The target is the succinate dehydrogenase iron-sulfur subunit from Enterobacteriaceae.

Target sequence: MGTTRWEKRNIAEAIPIWKEELCTQCNHCVAACPHSAIRAKVVSPEAMEHAPASLHSLDVKSRDMRGQKYVLQVAPEDCTGCNLCVEVCPAKDRQNPEIKAINMMSRP

Starting minibinder: YDYEKIRYFRRLRREFRKLMKKGRYSYYFFMYIKREGYYMLEYFKRKGNERAYRKMKRYYIKFIPMAVKFMNQ

Backbone model:
Amino acid sequence: MGTTRWEKRNIAEAIPIWKEELCTQCNHCVAACPHSAIRAKVVSPEAMEHAPASLHSLDVKSRDMRGQKYVLQVAPEDCTGCNLCVEVCPAKDRQNPEIKAINMMSRP
Amino acid sequence: YDYEKIRYFRRLRREFRKLMKKGRYSYYFFMYIKREGYYMLEYFKRKGNERAYRKMKRYYIKFIPMAVKFMNQ
């Protein structure tokens, strides 16, 4: 039984959920994910008009891309639940520091 | 043997940092270090070596923000 195939099929019970209002757009979670299950995209506001209503976004902070939207997406089928993305995230709620811009949440 | 894996990972981080300071950034080398770190974490997890697992995880996590910072220069 190949470990590579086994690892790809080991789907986690809890996956990272993005709380965009806390996010600093640092991309540390993207870099930390060993399976590349977390992806950051910069998209036009026009592209967002065609996106599902459930897709959250932020205005890009970088002045070079002003007017664009920052989107953080998780591919749950690629997540193993390792928690590295949450551990590396620097953005915490000031009143409740257990809450970050990204948190592990149960699947249905 | 377990601490030798951790020492190897620390050496990879040092080499990456040296290349970044010289302006010789390599996304491929970053991805290699990330994959090596993850493999070591899974190895210690399967082995049940919780102490080595936690230690390795701290080194992995500390590497990520540093690497992103240097890559943005």

Every structure and binding outcome here is a computer prediction, and none has been measured.

## Design 1: Glutamate at 34

The first change is lysine 34 to glutamate, in the binder's second helix. Lys34 hydrogen-bonds to the backbone of the target's Ala31 and Cys33. Against the reference (the best design so far, here the starting one), glutamate likely loses on binding by a wide margin.

The variant has no reliable placement on the target. Lysine can donate hydrogen bonds to backbone carbonyl oxygens, while negatively charged glutamate cannot and probably repels them.

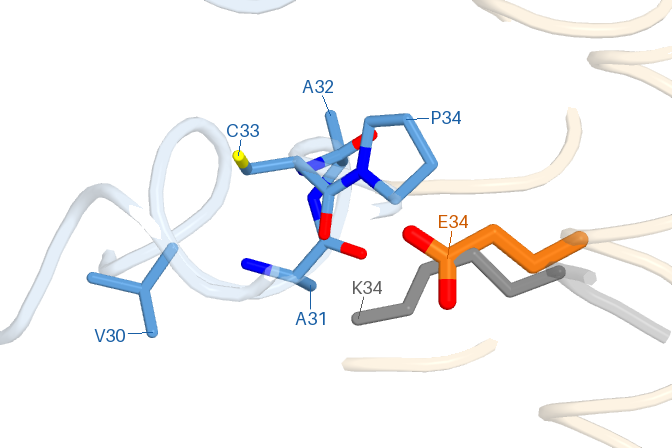
Lysine 34 to glutamate, with the old side chain in gray, the new one in orange, and target residues Val30 through Pro34 in blue. Dashes in these pictures mark polar contacts in a single prediction; only those that persist from model to model count as bonds in the text.

## Design 2: Positions 30, 38, 60 and 65

This design changes phenylalanine 30 to leucine, tyrosine 38 to serine, tyrosine 60 to methionine and proline 65 to serine. In the binder's second helix, Phe30 grazes target Ala31, while Tyr38 rests against target Pro34 and His35 and hydrogen-bonds to the latter. In the third, Tyr60 hydrogen-bonds to the backbone of target Ala32 and leans on target Leu84, and Pro65 meets target His28 and Val88.

Binding-wise, the variant is predicted to be badly impaired, and no convincing complex emerges. Losing both tyrosines is a plausible cause, but the four effects can't be separated.

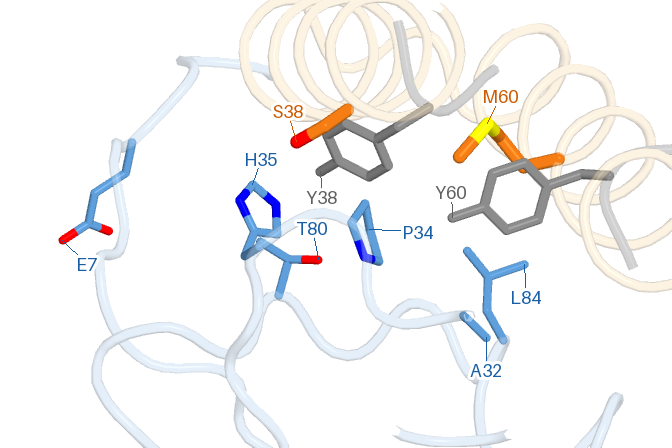
Tyrosine 38 to serine and tyrosine 60 to methionine, with target residues including Ala32, Pro34, His35 and Leu84.

## Design 3: Tryptophan at 34

Lysine 34 to tryptophan puts a large ring where the binder reaches the backbone of target Ala31 and Cys33. I'd call it a predicted loser for binding the target. Its position on the target is uncertain, but a rigid, neutral ring seems a poor substitute for an amine on a flexible arm.

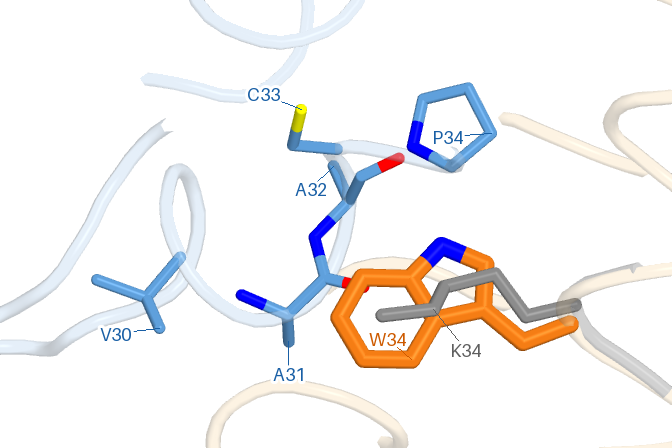
Lysine 34 to tryptophan, laid onto the reference pose beside target Val30 through Pro34.

## Design 4: Leucine at 60

Here the change is tyrosine 60 to leucine. Binder Tyr60 bridges two target helices, with a hydrogen bond to the Ala32 backbone and packing against Leu84. Against the reference, leucine is expected to lose on binding.

Leu60 only brushes target Leu84, and the hydrogen bond is gone. Binder Tyr38 also loses its bond and packing with target His35. Shorter and lacking a hydroxyl, leucine apparently can't span the same gap.

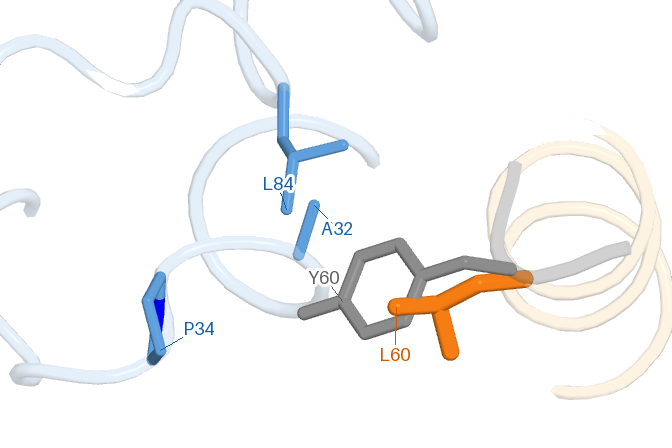
Tyrosine 60 to leucine, with target Ala32, Pro34 and Leu84.

## Design 5: Alanine at 30

Phenylalanine 30 to alanine removes a binder ring that just reaches target Ala31. Binding-wise, the modelled variant is about unchanged, so the reference stays.

Ala30 makes no consistent contact, while binder Val68 picks up target Asn27 and Ala31. Either the ring contributes little here, or the new contacts make up for it.

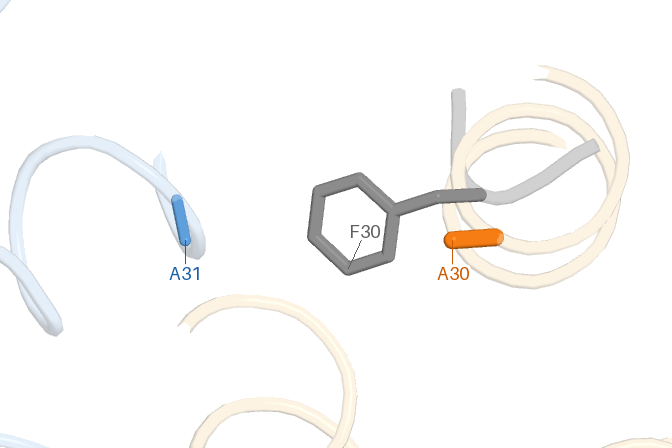
Phenylalanine 30 to alanine, beside target Ala31.

## Design 6: Positions 34, 38, 41 and 68

The binder changes are lysine 34 to phenylalanine, tyrosine 38 to aspartate, leucine 41 to lysine and valine 68 to leucine. Lys34 bonds to the backbone of target Ala31 and Cys33, Tyr38 covers target Pro34 and His35, Leu41 meets target Leu84, and Val68 touches target His28.

I'd call this set a heavy loser for predicted binding. It yields no trustworthy bound structure. Removing the lysine's bonds while putting charges at two packing positions could explain that, though no single change can be blamed.

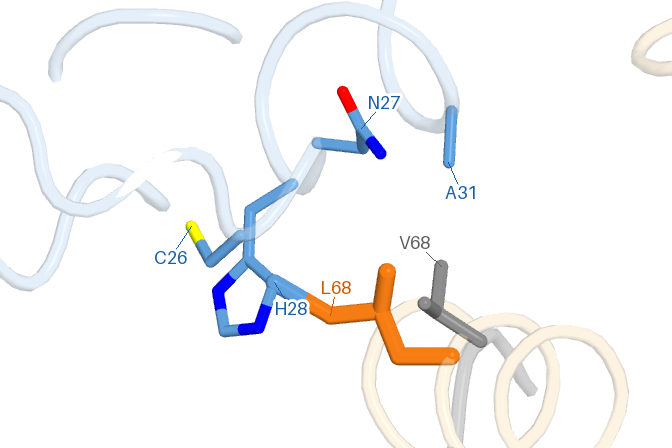
Valine 68 to leucine, with target Cys26, Asn27, His28 and Ala31.

## Design 7: Tyrosine at 64

Next is isoleucine 64 to tyrosine, in the binder's third helix. Ile64 nestles among target His28, Ala31, Ala32 and Val88. Against the reference, tyrosine is predicted to lose badly on binding. The binder finds no clear seat, perhaps because a long ring with a polar tip can't fit so close to the target's alanines.

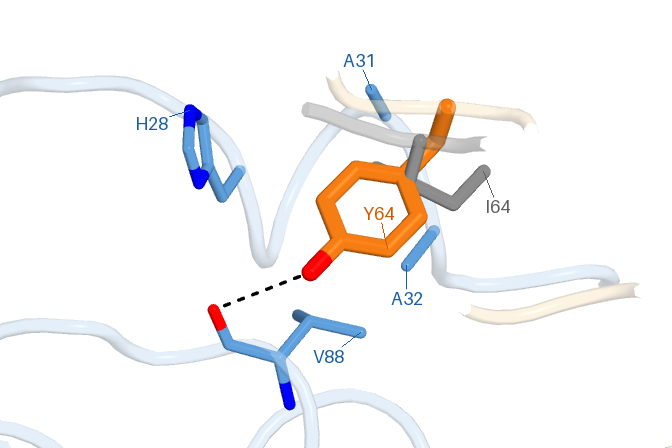
Isoleucine 64 to tyrosine, among target His28, Ala31, Ala32 and Val88.

## Design 8: Alanine at 34

Lysine 34 to alanine trims the binder side chain that hydrogen-bonds to target Ala31 and Cys33. Binding-wise, the alanine variant is computed to be impaired, with no dependable pose. Alanine adds neither bulk nor charge, which suggests that losing the lysine's own interactions is enough to hurt.

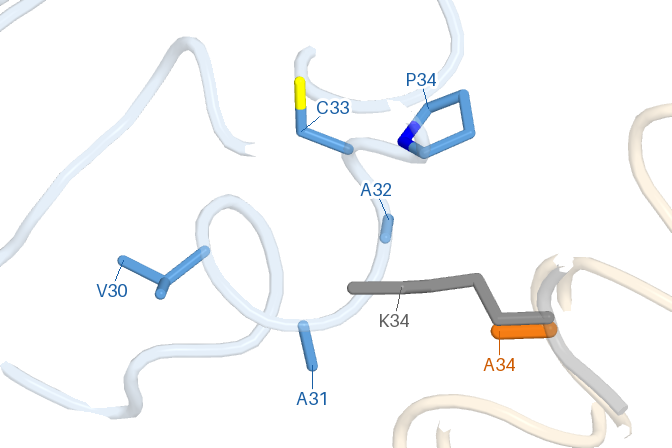
Lysine 34 to alanine, beside target Val30 through Pro34.

## Design 9: Leucine at 68

Valine 68 to leucine now appears alone. Val68 sits late in the binder's third helix, against target His28. I'd call this a predicted winner for binding, and it becomes the reference.

Leu68 keeps target His28 and adds target Ala31, so its extra reach probably buries more nonpolar surface. The trouble in design 6 therefore likely lies among the other three changes.

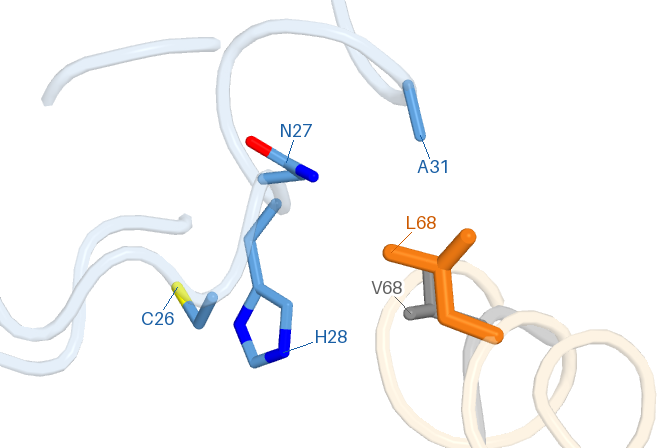
Valine 68 to leucine, with target Cys26, Asn27, His28 and Ala31.

## Design 10: Positions 39, 55, 65 and 68

This design combines tyrosine 39 to asparagine, lysine 55 to leucine, proline 65 to isoleucine and leucine 68 back to valine. Binder Tyr39 and Lys55 have no lasting target contact, Pro65 touches target His28, and Leu68 touches target His28 and Ala31. Against the reference, the combination wins on predicted binding, and all four changes carry forward.

Asn39 and Leu55 remain off the interface. Ile65 reaches target His28 and Val88, while Val68 gives up target Ala31 and binder Ile64 loses target His28. Replacing proline is a tempting explanation, since it strains helices and isoleucine offers more packing surface, but no design tests that change alone.

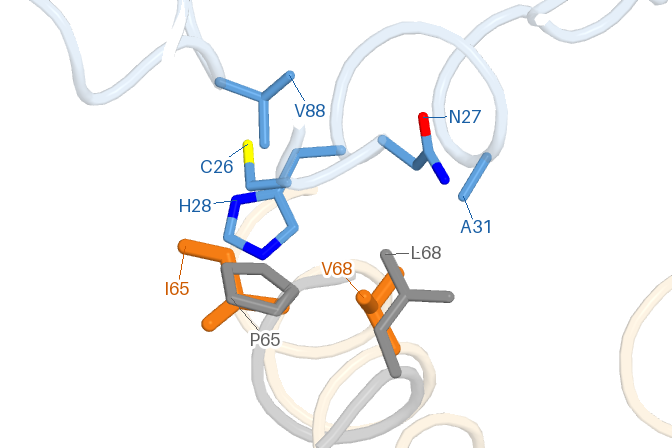
Leucine 68 to valine and proline 65 to isoleucine, with target residues including His28, Ala31 and Val88.

## Design 11: Methionine at 64

Isoleucine 64 to methionine alters the binder residue now lying against target Ala31 and Ala32. Binding-wise, the variant is predicted to be severely impaired, and its docking is unresolved. Methionine is also hydrophobic and similar in size, so the site may depend on isoleucine's compact, branched shape.

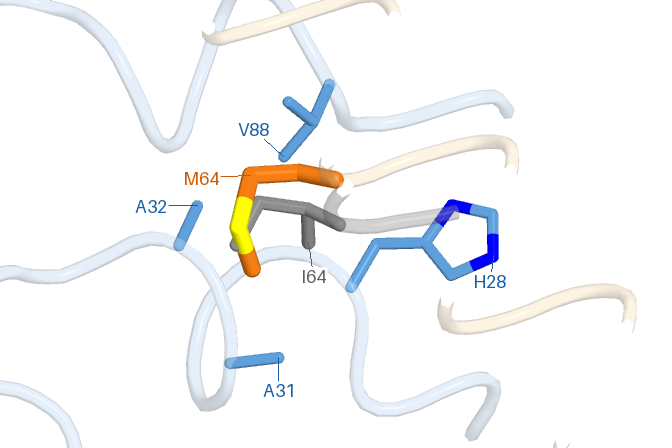
Isoleucine 64 to methionine, among target His28, Ala31, Ala32 and Val88.

## Design 12: Positions 38, 61, 64 and 65

The binder takes four changes: tyrosine 38 to tryptophan, isoleucine 61 to valine, isoleucine 64 to phenylalanine and isoleucine 65 to valine. Tyr38 contacts target Pro34 and His35, Ile61 target Glu87 and Val88, Ile64 target Ala31 and Ala32, and Ile65 target His28 and Val88.

I'd expect this set to be a big loser for binding. There is no credible complex to inspect. Phenylalanine at 64 is a suspect, given designs 7 and 11, but the other changes may contribute.

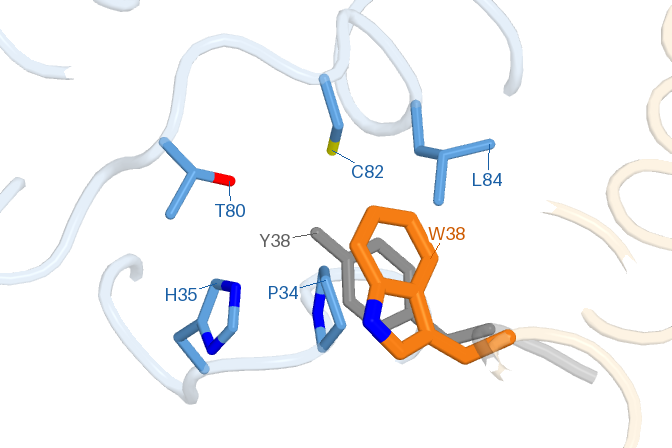
Tyrosine 38 to tryptophan, with target Pro34, His35, Thr80, Cys82 and Leu84.

## Design 13: Lysine at 38

Tyrosine 38 to lysine replaces the binder ring lying on the target's loop at Pro34 and His35. Against the reference, lysine loses heavily on computed binding.

Lys38 still touches target Pro34 but not His35, and binder Leu41 comes away from target Leu84. A thin, charged chain probably can't cover this loop as a flat ring does.

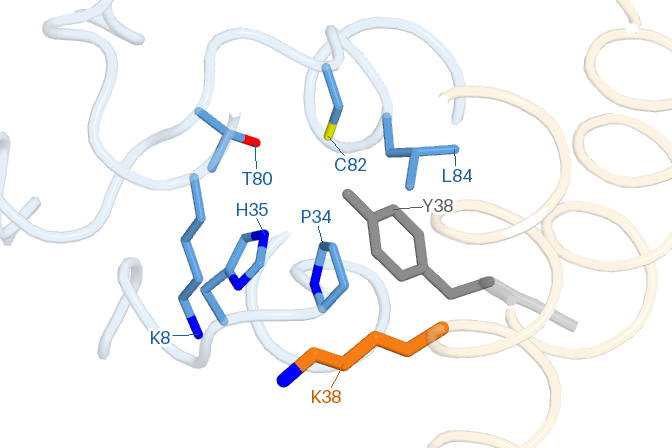
Tyrosine 38 to lysine, with target residues including Pro34, His35 and Leu84.

## Design 14: Phenylalanine at 61

The change is isoleucine 61 to phenylalanine, where the binder's third helix meets target Glu87 and Val88. Binding-wise, the variant is predicted to be improved, and it becomes the reference.

Phe61 keeps both contacts and adds target Leu84. Binder Tyr38 now reaches that leucine too, and binder Phe30 settles against target Ala31. The larger ring seems to fill spare room and tighten the surrounding packing.

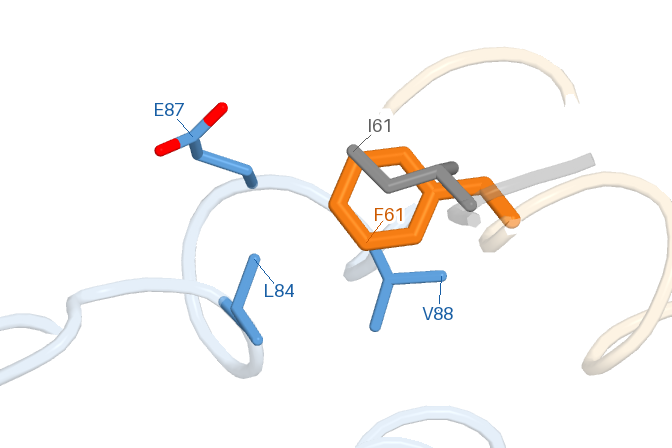
Isoleucine 61 to phenylalanine, with target Leu84, Glu87 and Val88.

## Design 15: Positions 61, 64, 65 and 72

This design changes phenylalanine 61 to tryptophan, isoleucine 64 to threonine, isoleucine 65 to leucine and asparagine 72 to tryptophan, all in the binder's third helix. Phe61 covers target Leu84, Glu87 and Val88, Ile64 meets target Ala31 and Ala32, Ile65 touches target His28, and Asn72 skims target Cys26.

I'd call it a major loser for predicted binding, with no well-defined pose. Polar threonine may suit the alanine patch poorly, or the tryptophans may crowd the interface. This design can't tell us which.

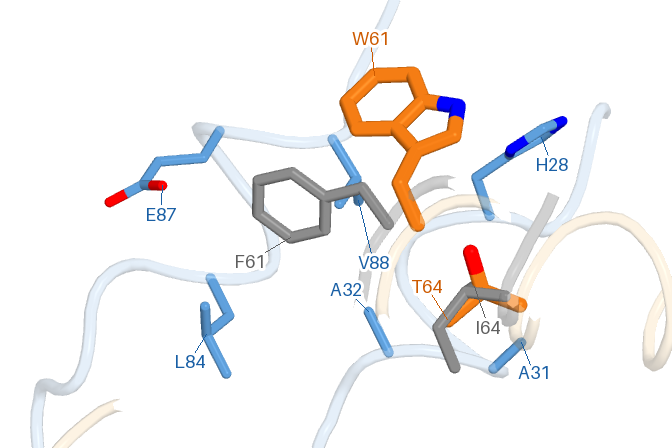
Isoleucine 64 to threonine and phenylalanine 61 to tryptophan, with target His28, Ala31, Ala32, Leu84, Glu87 and Val88.

## Design 16: Glutamate at 34, revisited

Lysine 34 to glutamate returns on the current reference, where Lys34 still bonds to the backbone of target Ala31 and Cys33. Against this reference, glutamate is again predicted to lose by a lot, and the binder can't be placed with confidence. The packing gained elsewhere apparently doesn't offset the charge reversal.

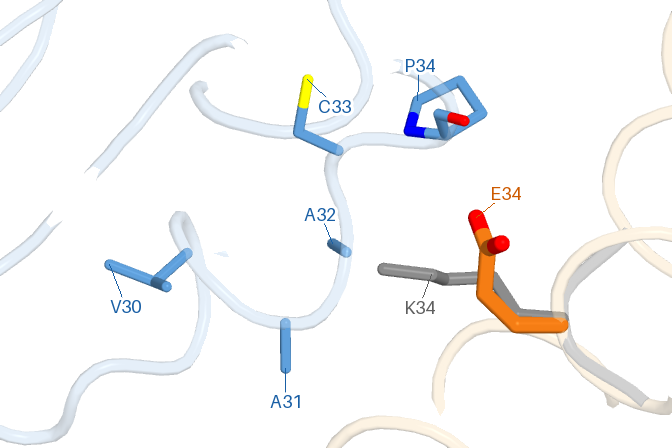
Lysine 34 to glutamate, laid onto the reference pose beside target Val30 through Pro34.

## Design 17: Aspartate at 72

Asparagine 72 to aspartate adds a negative charge near the binder's end, where Asn72 lightly touches target Cys26. Binding-wise, the modelled variant is greatly impaired.

The binder shifts. Asp72 packs against and hydrogen-bonds to target His28, binder Tyr38 bonds to target His35, and binder Phe61 and Ile64 gain target Cys82 and Leu84, respectively. Meanwhile, binder Phe30 leaves target Ala31, and binder Tyr38 and Leu41 leave target Leu84. The new bonds may come at the cost of the second helix's packing, though the contacts don't clearly explain so large a drop.

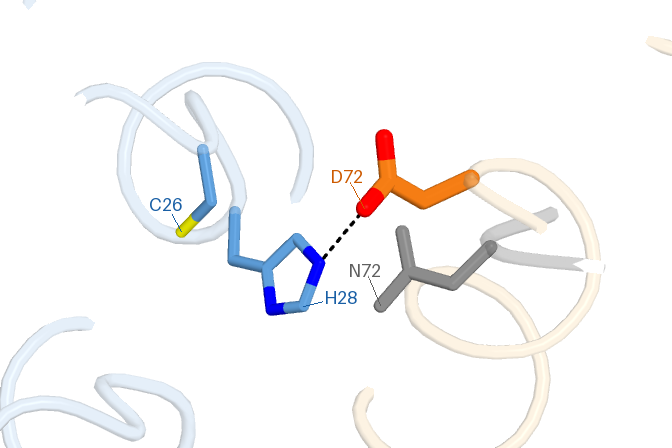
Asparagine 72 to aspartate, with the reference binder laid onto the new pose near target Cys26 and His28.

## Design 18: Tryptophan at 64

Isoleucine 64 to tryptophan puts the largest side chain where the binder meets target Ala31 and Ala32. I'd call it a predicted loser for binding, by a long way. No reliable arrangement emerges, which fits the idea that this spot needs isoleucine's particular shape.

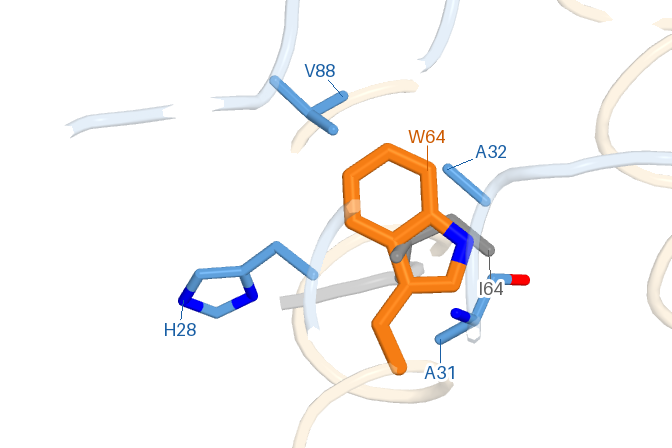
Isoleucine 64 to tryptophan, among target His28, Ala31, Ala32 and Val88.

## What this target wants

The best overall is design 14, predicted to bind far better than the start, with a confidently modelled interface. It carries tyrosine 39 to asparagine, lysine 55 to leucine, isoleucine 61 to phenylalanine and proline 65 to isoleucine.

Final sequence: YDYEKIRYFRRLRREFRKLMKKGRYSYYFFMYIKREGYNMLEYFKRKGNERAYRLMKRYYFKFIIMAVKFMNQ

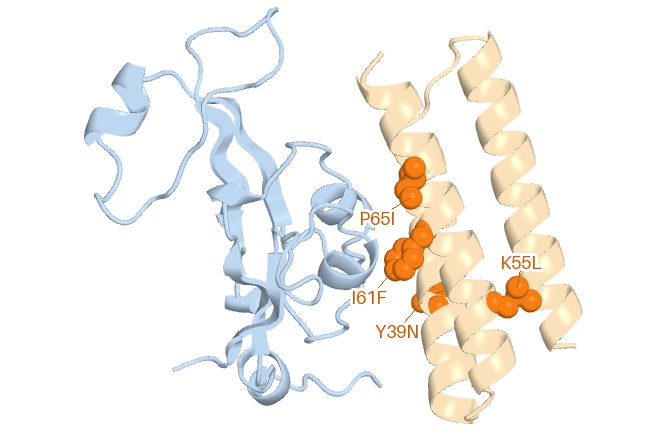
The final complex, with the target in pale blue, the binder in pale orange, and side chains that differ from the start as orange spheres.

The predictions favor a binder that hydrogen-bonds to the target's backbone from Ala31 to Cys33 and surrounds those bonds with close nonpolar packing. Binder Lys34 and Tyr60 supply the bonds. Binder Tyr38 lays a ring over target Pro34 and His35, and binder Ile64 fits a compact, branched side chain against target Ala31 and Ala32.

At binder position 61, they favor phenylalanine over isoleucine, spanning target Leu84, Glu87 and Val88. Binder Leu41 and Lys57 share that patch, the lysine forming a salt bridge with target Glu87, though neither is tested alone. Around target His28, the preferred designs have aliphatic side chains: Ile65, which arrives in a group of changes, and valine or leucine at binder position 68, where leucine does better in the only isolated comparison.

The predictions argue against replacing binder Lys34, putting lysine at 38 or leucine at 60, adding aspartate at 72, or trading Ile64 for a ring or even methionine. Extra bulk is favored only where there seems to be room for it.